Our target is RecR, a bacterial protein involved in DNA repair by recombination.

Target sequence: MIDFPPAIQNLIHSLKELPGIGPRSAERITLYLLEETKGTKQKLAQSINEIGAKIKPCSRCGFYTEETLCSICLDHSRDKQCFCLVIHPIDVIKIERTGAFRGVYHVLGKKISPLEGHVPEDLPLSPLLQRIDEEKPREIILAFGTDAEAEATALYIGQILKKRAIRVSSLAMGLPAGSGLEYADSVTLSYALSGRREL

The site was largely helical, with a nonpolar stretch at I112, P114, L115 and P120, a face running from A148 to Q159, and a region around D185 and Y191. We began with a helical minibinder of 88 residues, so any residue numbered above 100 belongs to the target.

Starting binder: MRRRRRRQRRIERRIEKHFRRVERAKDSDQKQVLMAIVQLLLNEYPRHTRKGRRFRRRLDAMAAHRSPEFRRFLRRFRRFGFRRRRRR

This is the structural model for those sequences.
Amino acid sequence: MIDFPPAIQNLIHSLKELPGIGPRSAERITLYLLEETKGTKQKLAQSINEIGAKIKPCSRCGFYTEETLCSICLDHSRDKQCFCLVIHPIDVIKIERTGAFRGVYHVLGKKISPLEGHVPEDLPLSPLLQRIDEEKPREIILAFGTDAEAEATALYIGQILKKRAIRVSSLAMGLPAGSGLEYADSVTLSYALSGRREL
Amino acid sequence: MRRRRRRQRRIERRIEKHFRRVERAKDSDQKQVLMAIVQLLLNEYPRHTRKGRRFRRRLDAMAAHRSPEFRRFLRRFRRFGFRRRRRR
């Protein structure tokens, strides 16, 4: 039986490890990269190496950066007294794209996940607490998701922070923008009713 | 099959561990976090076994003395039992 040479097989196997890439896609991508003459494979390899070599967590907040501090932490126009805590660096990007937030971030990096053995003590709180002591924020927003692990994480962090003179809040949950009531499920409606506000 | 039983036993041991942590904790806030952890583990434990029902009754009994807000919080965890993001 004839099969691909080892170098081709190795790339196919490596690509199959990526999310959403099956055996046929991995083979198609591999053969395209092998046979193309535009330098696509060299540019791709360089880009892969660069994210591994250049991207690191901001020493202050943990967001993506190539430098010691990320561009958000270096932005002097921001309200450094308002922290938005997120679980993952990608959440910073999601919130930034709204244009609605003018403070700074802190990326926790982990959440409570008992199935994976991650208990509250495993959260990397020392950097956060040290930053709080140094910067003395007026407000901390817990911008975690609504899944159960995110809510447990928010409960724990909120309890640790309540001993301090800091306003701690979480994101409001309610009806999606532009949607009528007919599309809201009962959980969403429950959150909206509980979070109702006076006019 | 063998992986499913091994996973279930691992979850069971963690449930029992955290129940003991709830009982030993002296701080009311710590108890609440530990109860939330027990609920997270129960979301992945069979609902219709004798032991699974016993675990859930035990947690309910512990939570009965907590604030209405915390009891609603735990009920949210149950409603979301097994939940994954729909699309990315």

All the structures and outcomes here were computed, and none was measured. Each design was made from, and compared with, the best one so far, which I'll call the template.

The first design carried F80I, in the binder's fourth helix, where the phenylalanine lay against the target's V187 and Y191. Predicted binding was reduced. No reliable placement of the binder emerged, perhaps because this particular template depended on the ring's reach.

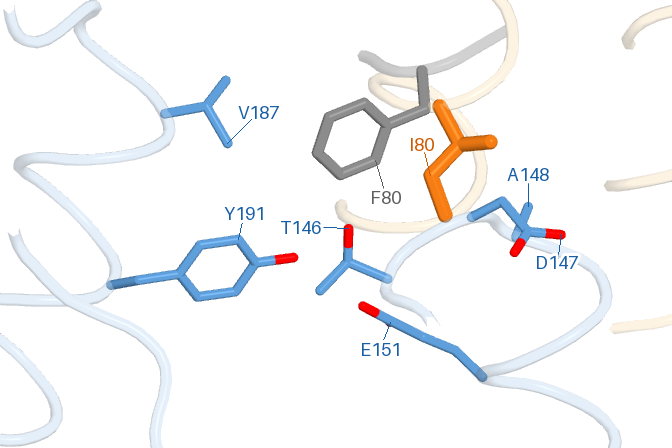
F80I laid onto the earlier pose near the target's A148, V187 and Y191, with the old side chain gray, the new one orange and target residues blue. Throughout, dashed lines are the polar contacts of just the one model drawn; the text goes by what most predictions agree on, which may be fewer bonds.

R84A, a turn further along, removed an arginine that had no lasting contact with RecR. Predicted binding was unchanged. The alanine made no contact either, and we kept the starting template.

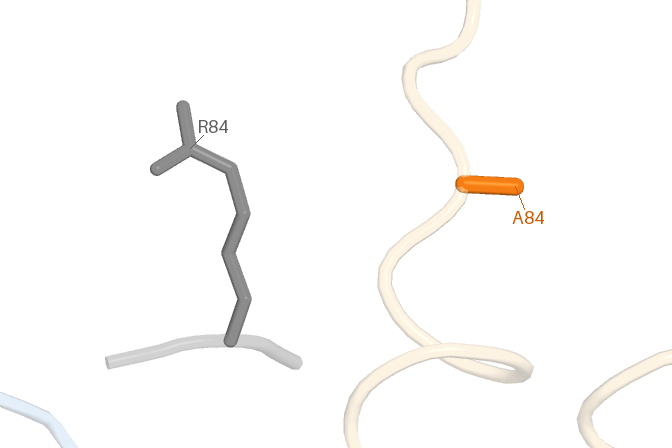
R84A, with the old binder laid onto the new pose and no target residue close enough to draw.

Then came R14L, A61R and R88Q. In the first helix, R14 had hydrogen-bonded to the backbone of the target's P114 and L115, while A61 and R88 had no steady partners. The modelled interaction got stronger, and this became the template. L14 only grazed P114 and L115, but the binder's R10 now bonded to the L115 backbone. A leucine may suit this nonpolar spot while a neighbor supplies the hydrogen bond, though the three mutations were not separated.

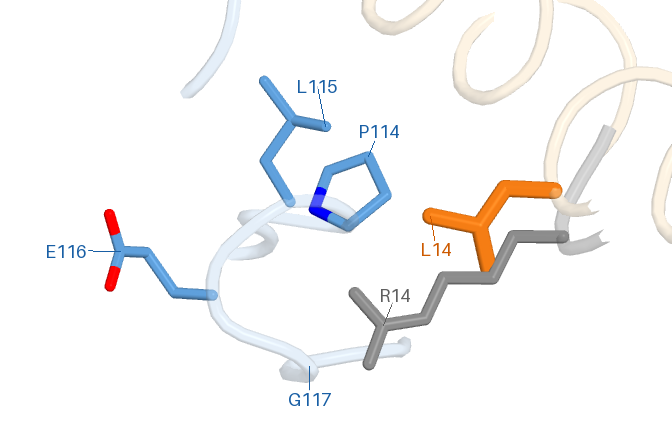
R14L beside the target's P114, L115, E116 and G117.

The next design combined R10I, E44L and R87K. R10 held that backbone bond, E44 in the second helix rested against L115, and R87 formed a salt bridge with the target's D185. It scored below the template. L44 still met L115 and F80 gained contact with A148, but I10 and K87 engaged nothing. Losing two polar links is the likely cost: isoleucine's side chain cannot donate a hydrogen bond, and lysine offers fewer than arginine.

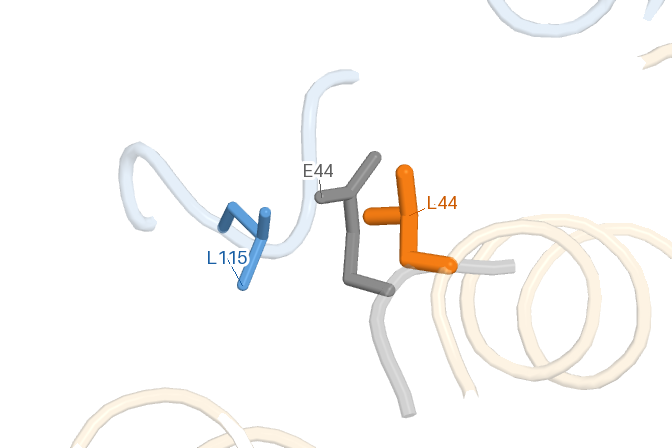
E44L next to the target's L115.

L40V, F73L and F80I made three hydrophobic side chains smaller. L40 had touched the target's P114, A148 and E149; F73, in the fourth helix, E151 and L155; and F80, V187. Predicted binding improved, and all three were carried forward. V40 kept the same partners, L73 kept L155, and I80 sat against D147 and A148, while F77 lost its contact with A148. Notice that F80I had been unfavorable alone in the starting design. Its effect probably depends on its surroundings, and smaller side chains together may have let the helices settle more closely.

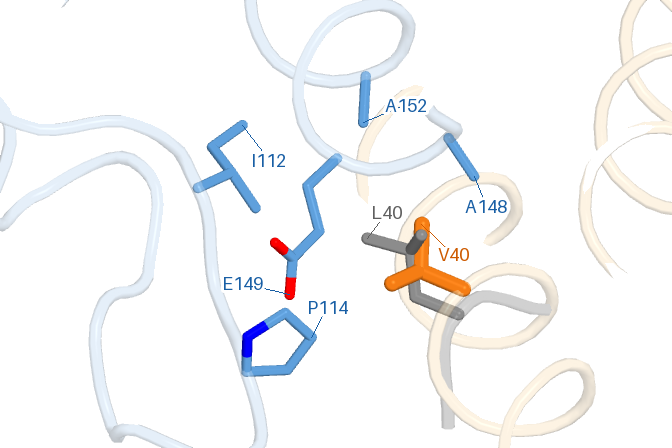
L40V among the target's I112, P114, A148, E149 and A152.

We turn to R7M, L14F and Q32A. The binder's R7 had brushed L115, L14 now rested on it, and Q32 lightly touched L155 and Q159. This design scored far below the template. Its position on RecR was uncertain, so the cause is unclear, although a ring at 14 might crowd L115.

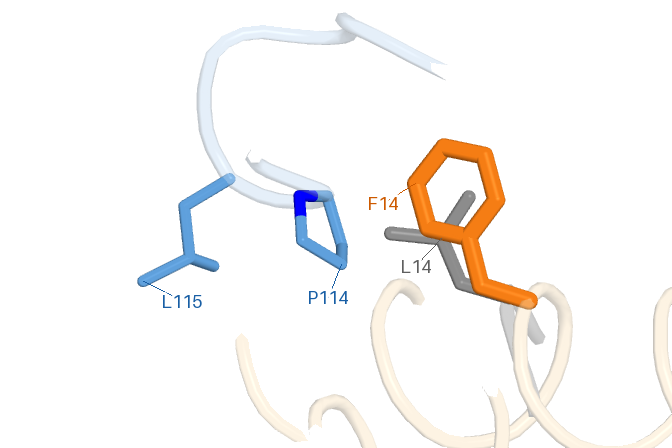
L14F near the target's P114 and L115.

Q32H, V33A and E44N all fell in the second helix. Q32 had skimmed the target's L155 and Q159, V33 sat against L155 and Y156, and E44 against L115. The modelled interaction got much weaker. The binder shifted: H32 had no partner, A33 traded Y156 for Q159, and although N44 still met L115, residues 10, 11 and 14 all let go of it. A new salt bridge from K17 to the target's E121 evidently did not compensate. Alanine may be too small to hold the helix in place, but it was not tested alone.

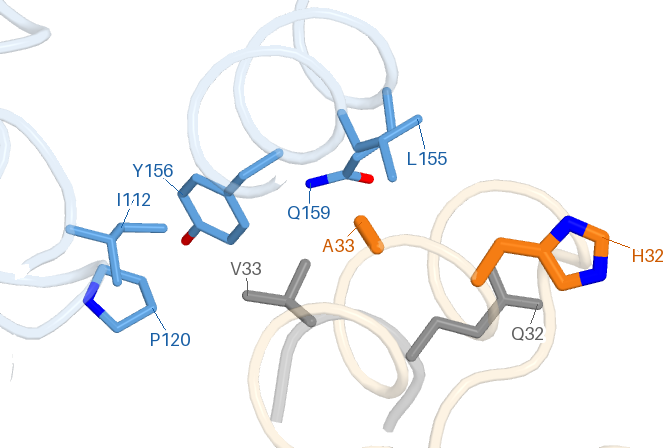
V33A and Q32H near the target's I112, P120, L155, Y156 and Q159.

F77I changed a fourth-helix ring that contacted the target's E151 and A152. This design scored above the template and replaced it. I77 touched A148 and E151, while the binder's F70 gained L155 and L73 gained E151. Since this was a single mutation, the credit is clear. The target's alanines leave the opposing backbone near the surface, and a compact side chain probably let the neighboring residues draw closer.

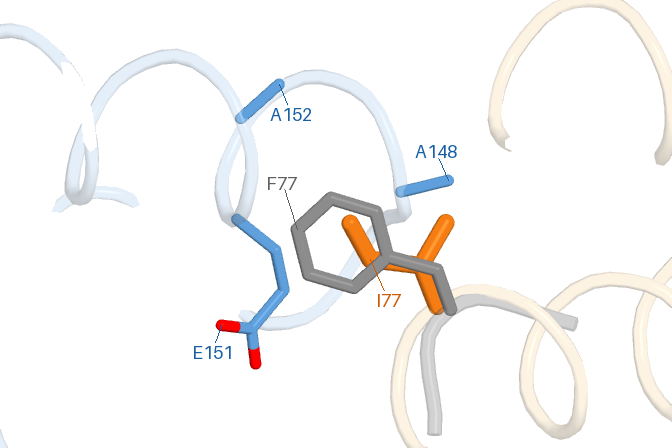
F77I facing the target's A148, E151 and A152.

Another design joined I11L, A36Y and L41K. I11 had leaned on the target's L115, A36 had just reached A152 and L155, and L41 covered P114 and L115. Predicted binding was greatly reduced. With no dependable pose to inspect, we can only suspect that tyrosine was too bulky, or that lysine put a charge against a nonpolar surface.

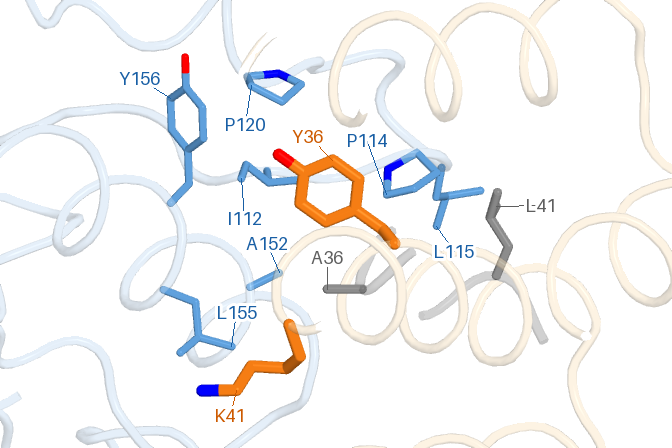
A36Y and L41K near the target's I112, P114, L115, A152 and L155.

K17E reversed a charge in the first helix, at a residue with no stable target contact in the template. The design scored about level with it. The glutamate found no partner either, and the mutation was not kept.

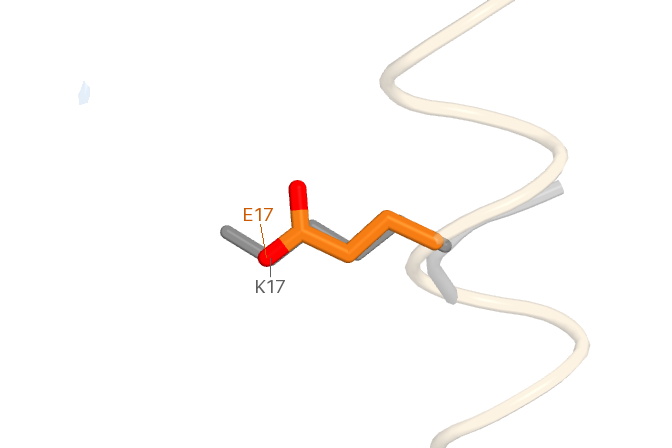
K17E, with no target residue near enough to show.

Q30E added a charge in the second helix, where the glutamine made no regular contact with RecR. The modelled interaction stayed much the same. E30 also remained unengaged, which presumably explains it, and the template stood.

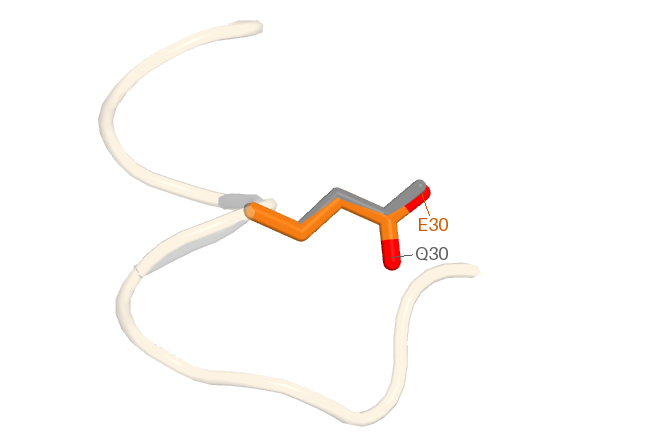
Q30E, with no target residue within drawing range.

Now consider L41F, N43K and R83H. L41 lay on the target's P114 and L115, and N43 grazed A148. R83 touched D185 and V187, with a salt bridge to D185 and a hydrogen bond to T188. This combination is expected to reduce affinity sharply. In the shifted pose, F41 kept only P114, K43 met A148, and H83 moved to D147. Residues 10, 11 and 14 again lost L115, despite new contacts with V119 and Q159. Histidine is shorter than arginine and mostly neutral, so it probably could not preserve the polar links, and the ring at 41 may have contributed.

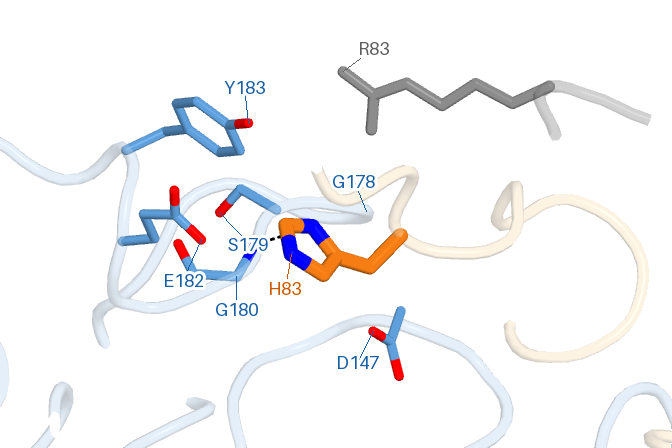
R83H, with the old binder laid onto the new pose, near the target's D147, G178, S179, E182 and Y183.

L41I, R76W and R83V followed. L41 and R83 had the partners just described, while R76 touched the target's Y191 and formed a salt bridge with E151. The result ranked far beneath the template. The binder could not be placed with confidence. Neither tryptophan nor valine can form a salt bridge, which is a plausible reason, and the isoleucine's share is unknown.

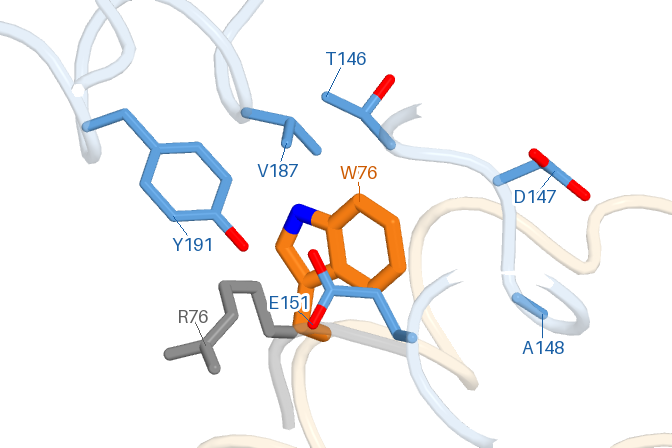
R76W near the target's D147, E151, V187 and Y191.

In the design with D29A, L41E and R79L, D29 had touched the target's Q159 and bonded to it through the backbone, L41 met P114 and L115, and R79 hydrogen-bonded to S190. The modelled interaction weakened greatly. No trustworthy pose was found. Glutamate likely suited the nonpolar patch poorly, and leucine could not replace the bond to S190.

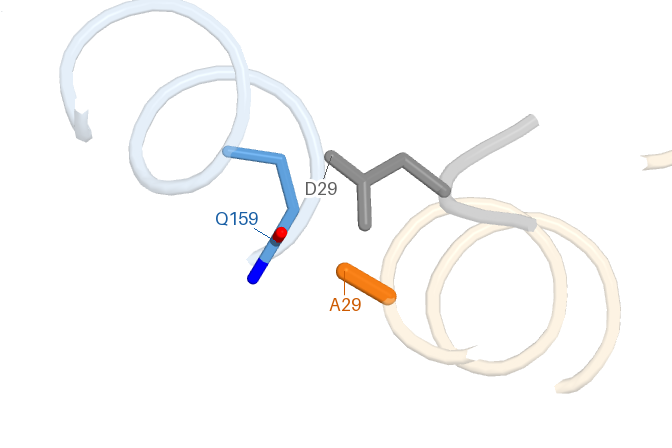
D29A beside the target's Q159.

L14F, V40R and R76Q altered residues that had contacted, respectively, the target's L115; P114, A148 and E149; and E151 and Y191. Predicted binding fell steeply. The placement was again uncertain. Arginine may have been too long for the space valine occupied, and glutamine lacks the charge to pair with E151, though L14F could also have mattered.

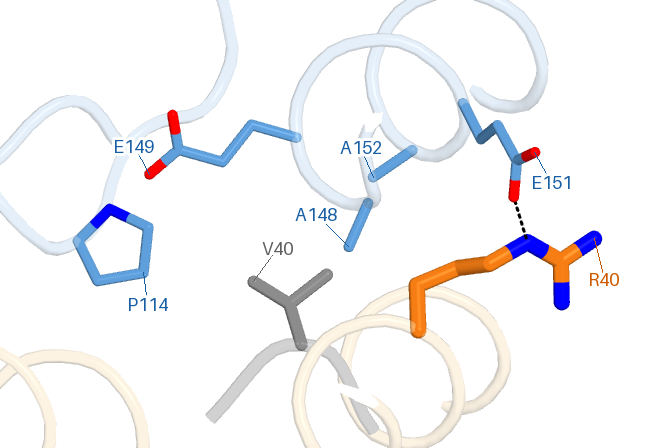
V40R among the target's P114, A148, E149, E151 and A152.

The best design overall was therefore the one that added F77I to R14L, A61R, R88Q, L40V, F73L and F80I. It scored far above the start, with a confidently predicted interface.

Final binder: MRRRRRRQRRIERLIEKHFRRVERAKDSDQKQVLMAIVQVLLNEYPRHTRKGRRFRRRLDRMAAHRSPEFRRLLRRIRRIGFRRRRRQ

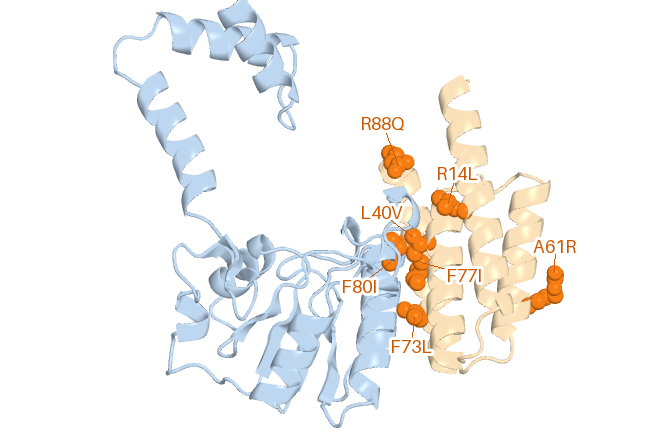
The final complex, with the target pale blue, the binder pale orange and side chains that differ from the start as orange spheres.

So what does RecR want from a binder? The predictions favor aliphatic side chains at binder positions 11, 14, 37 and 41 around the target's P114 and L115, with R10 bonding to the L115 backbone. Along the A148 to Y156 face, they favor compact hydrophobic residues at 33, 40, 73, 77 and 80, with the clearest evidence for isoleucine over phenylalanine at 77. Around this core, the favored design kept R21 paired with the target's E121, D29 with Q159, R76 with E151, R79 with S190, and R83 and R87 with D185.

The predictions argue against added bulk at 14, 36 or 40, charge at 40 or 41, and removal of the interacting arginines. Every design that replaced L41 scored far lower, but like the other warnings, this rests on mutations made in groups. Changes at 17, 30 and 84, which had no steady target contact, made little predicted difference.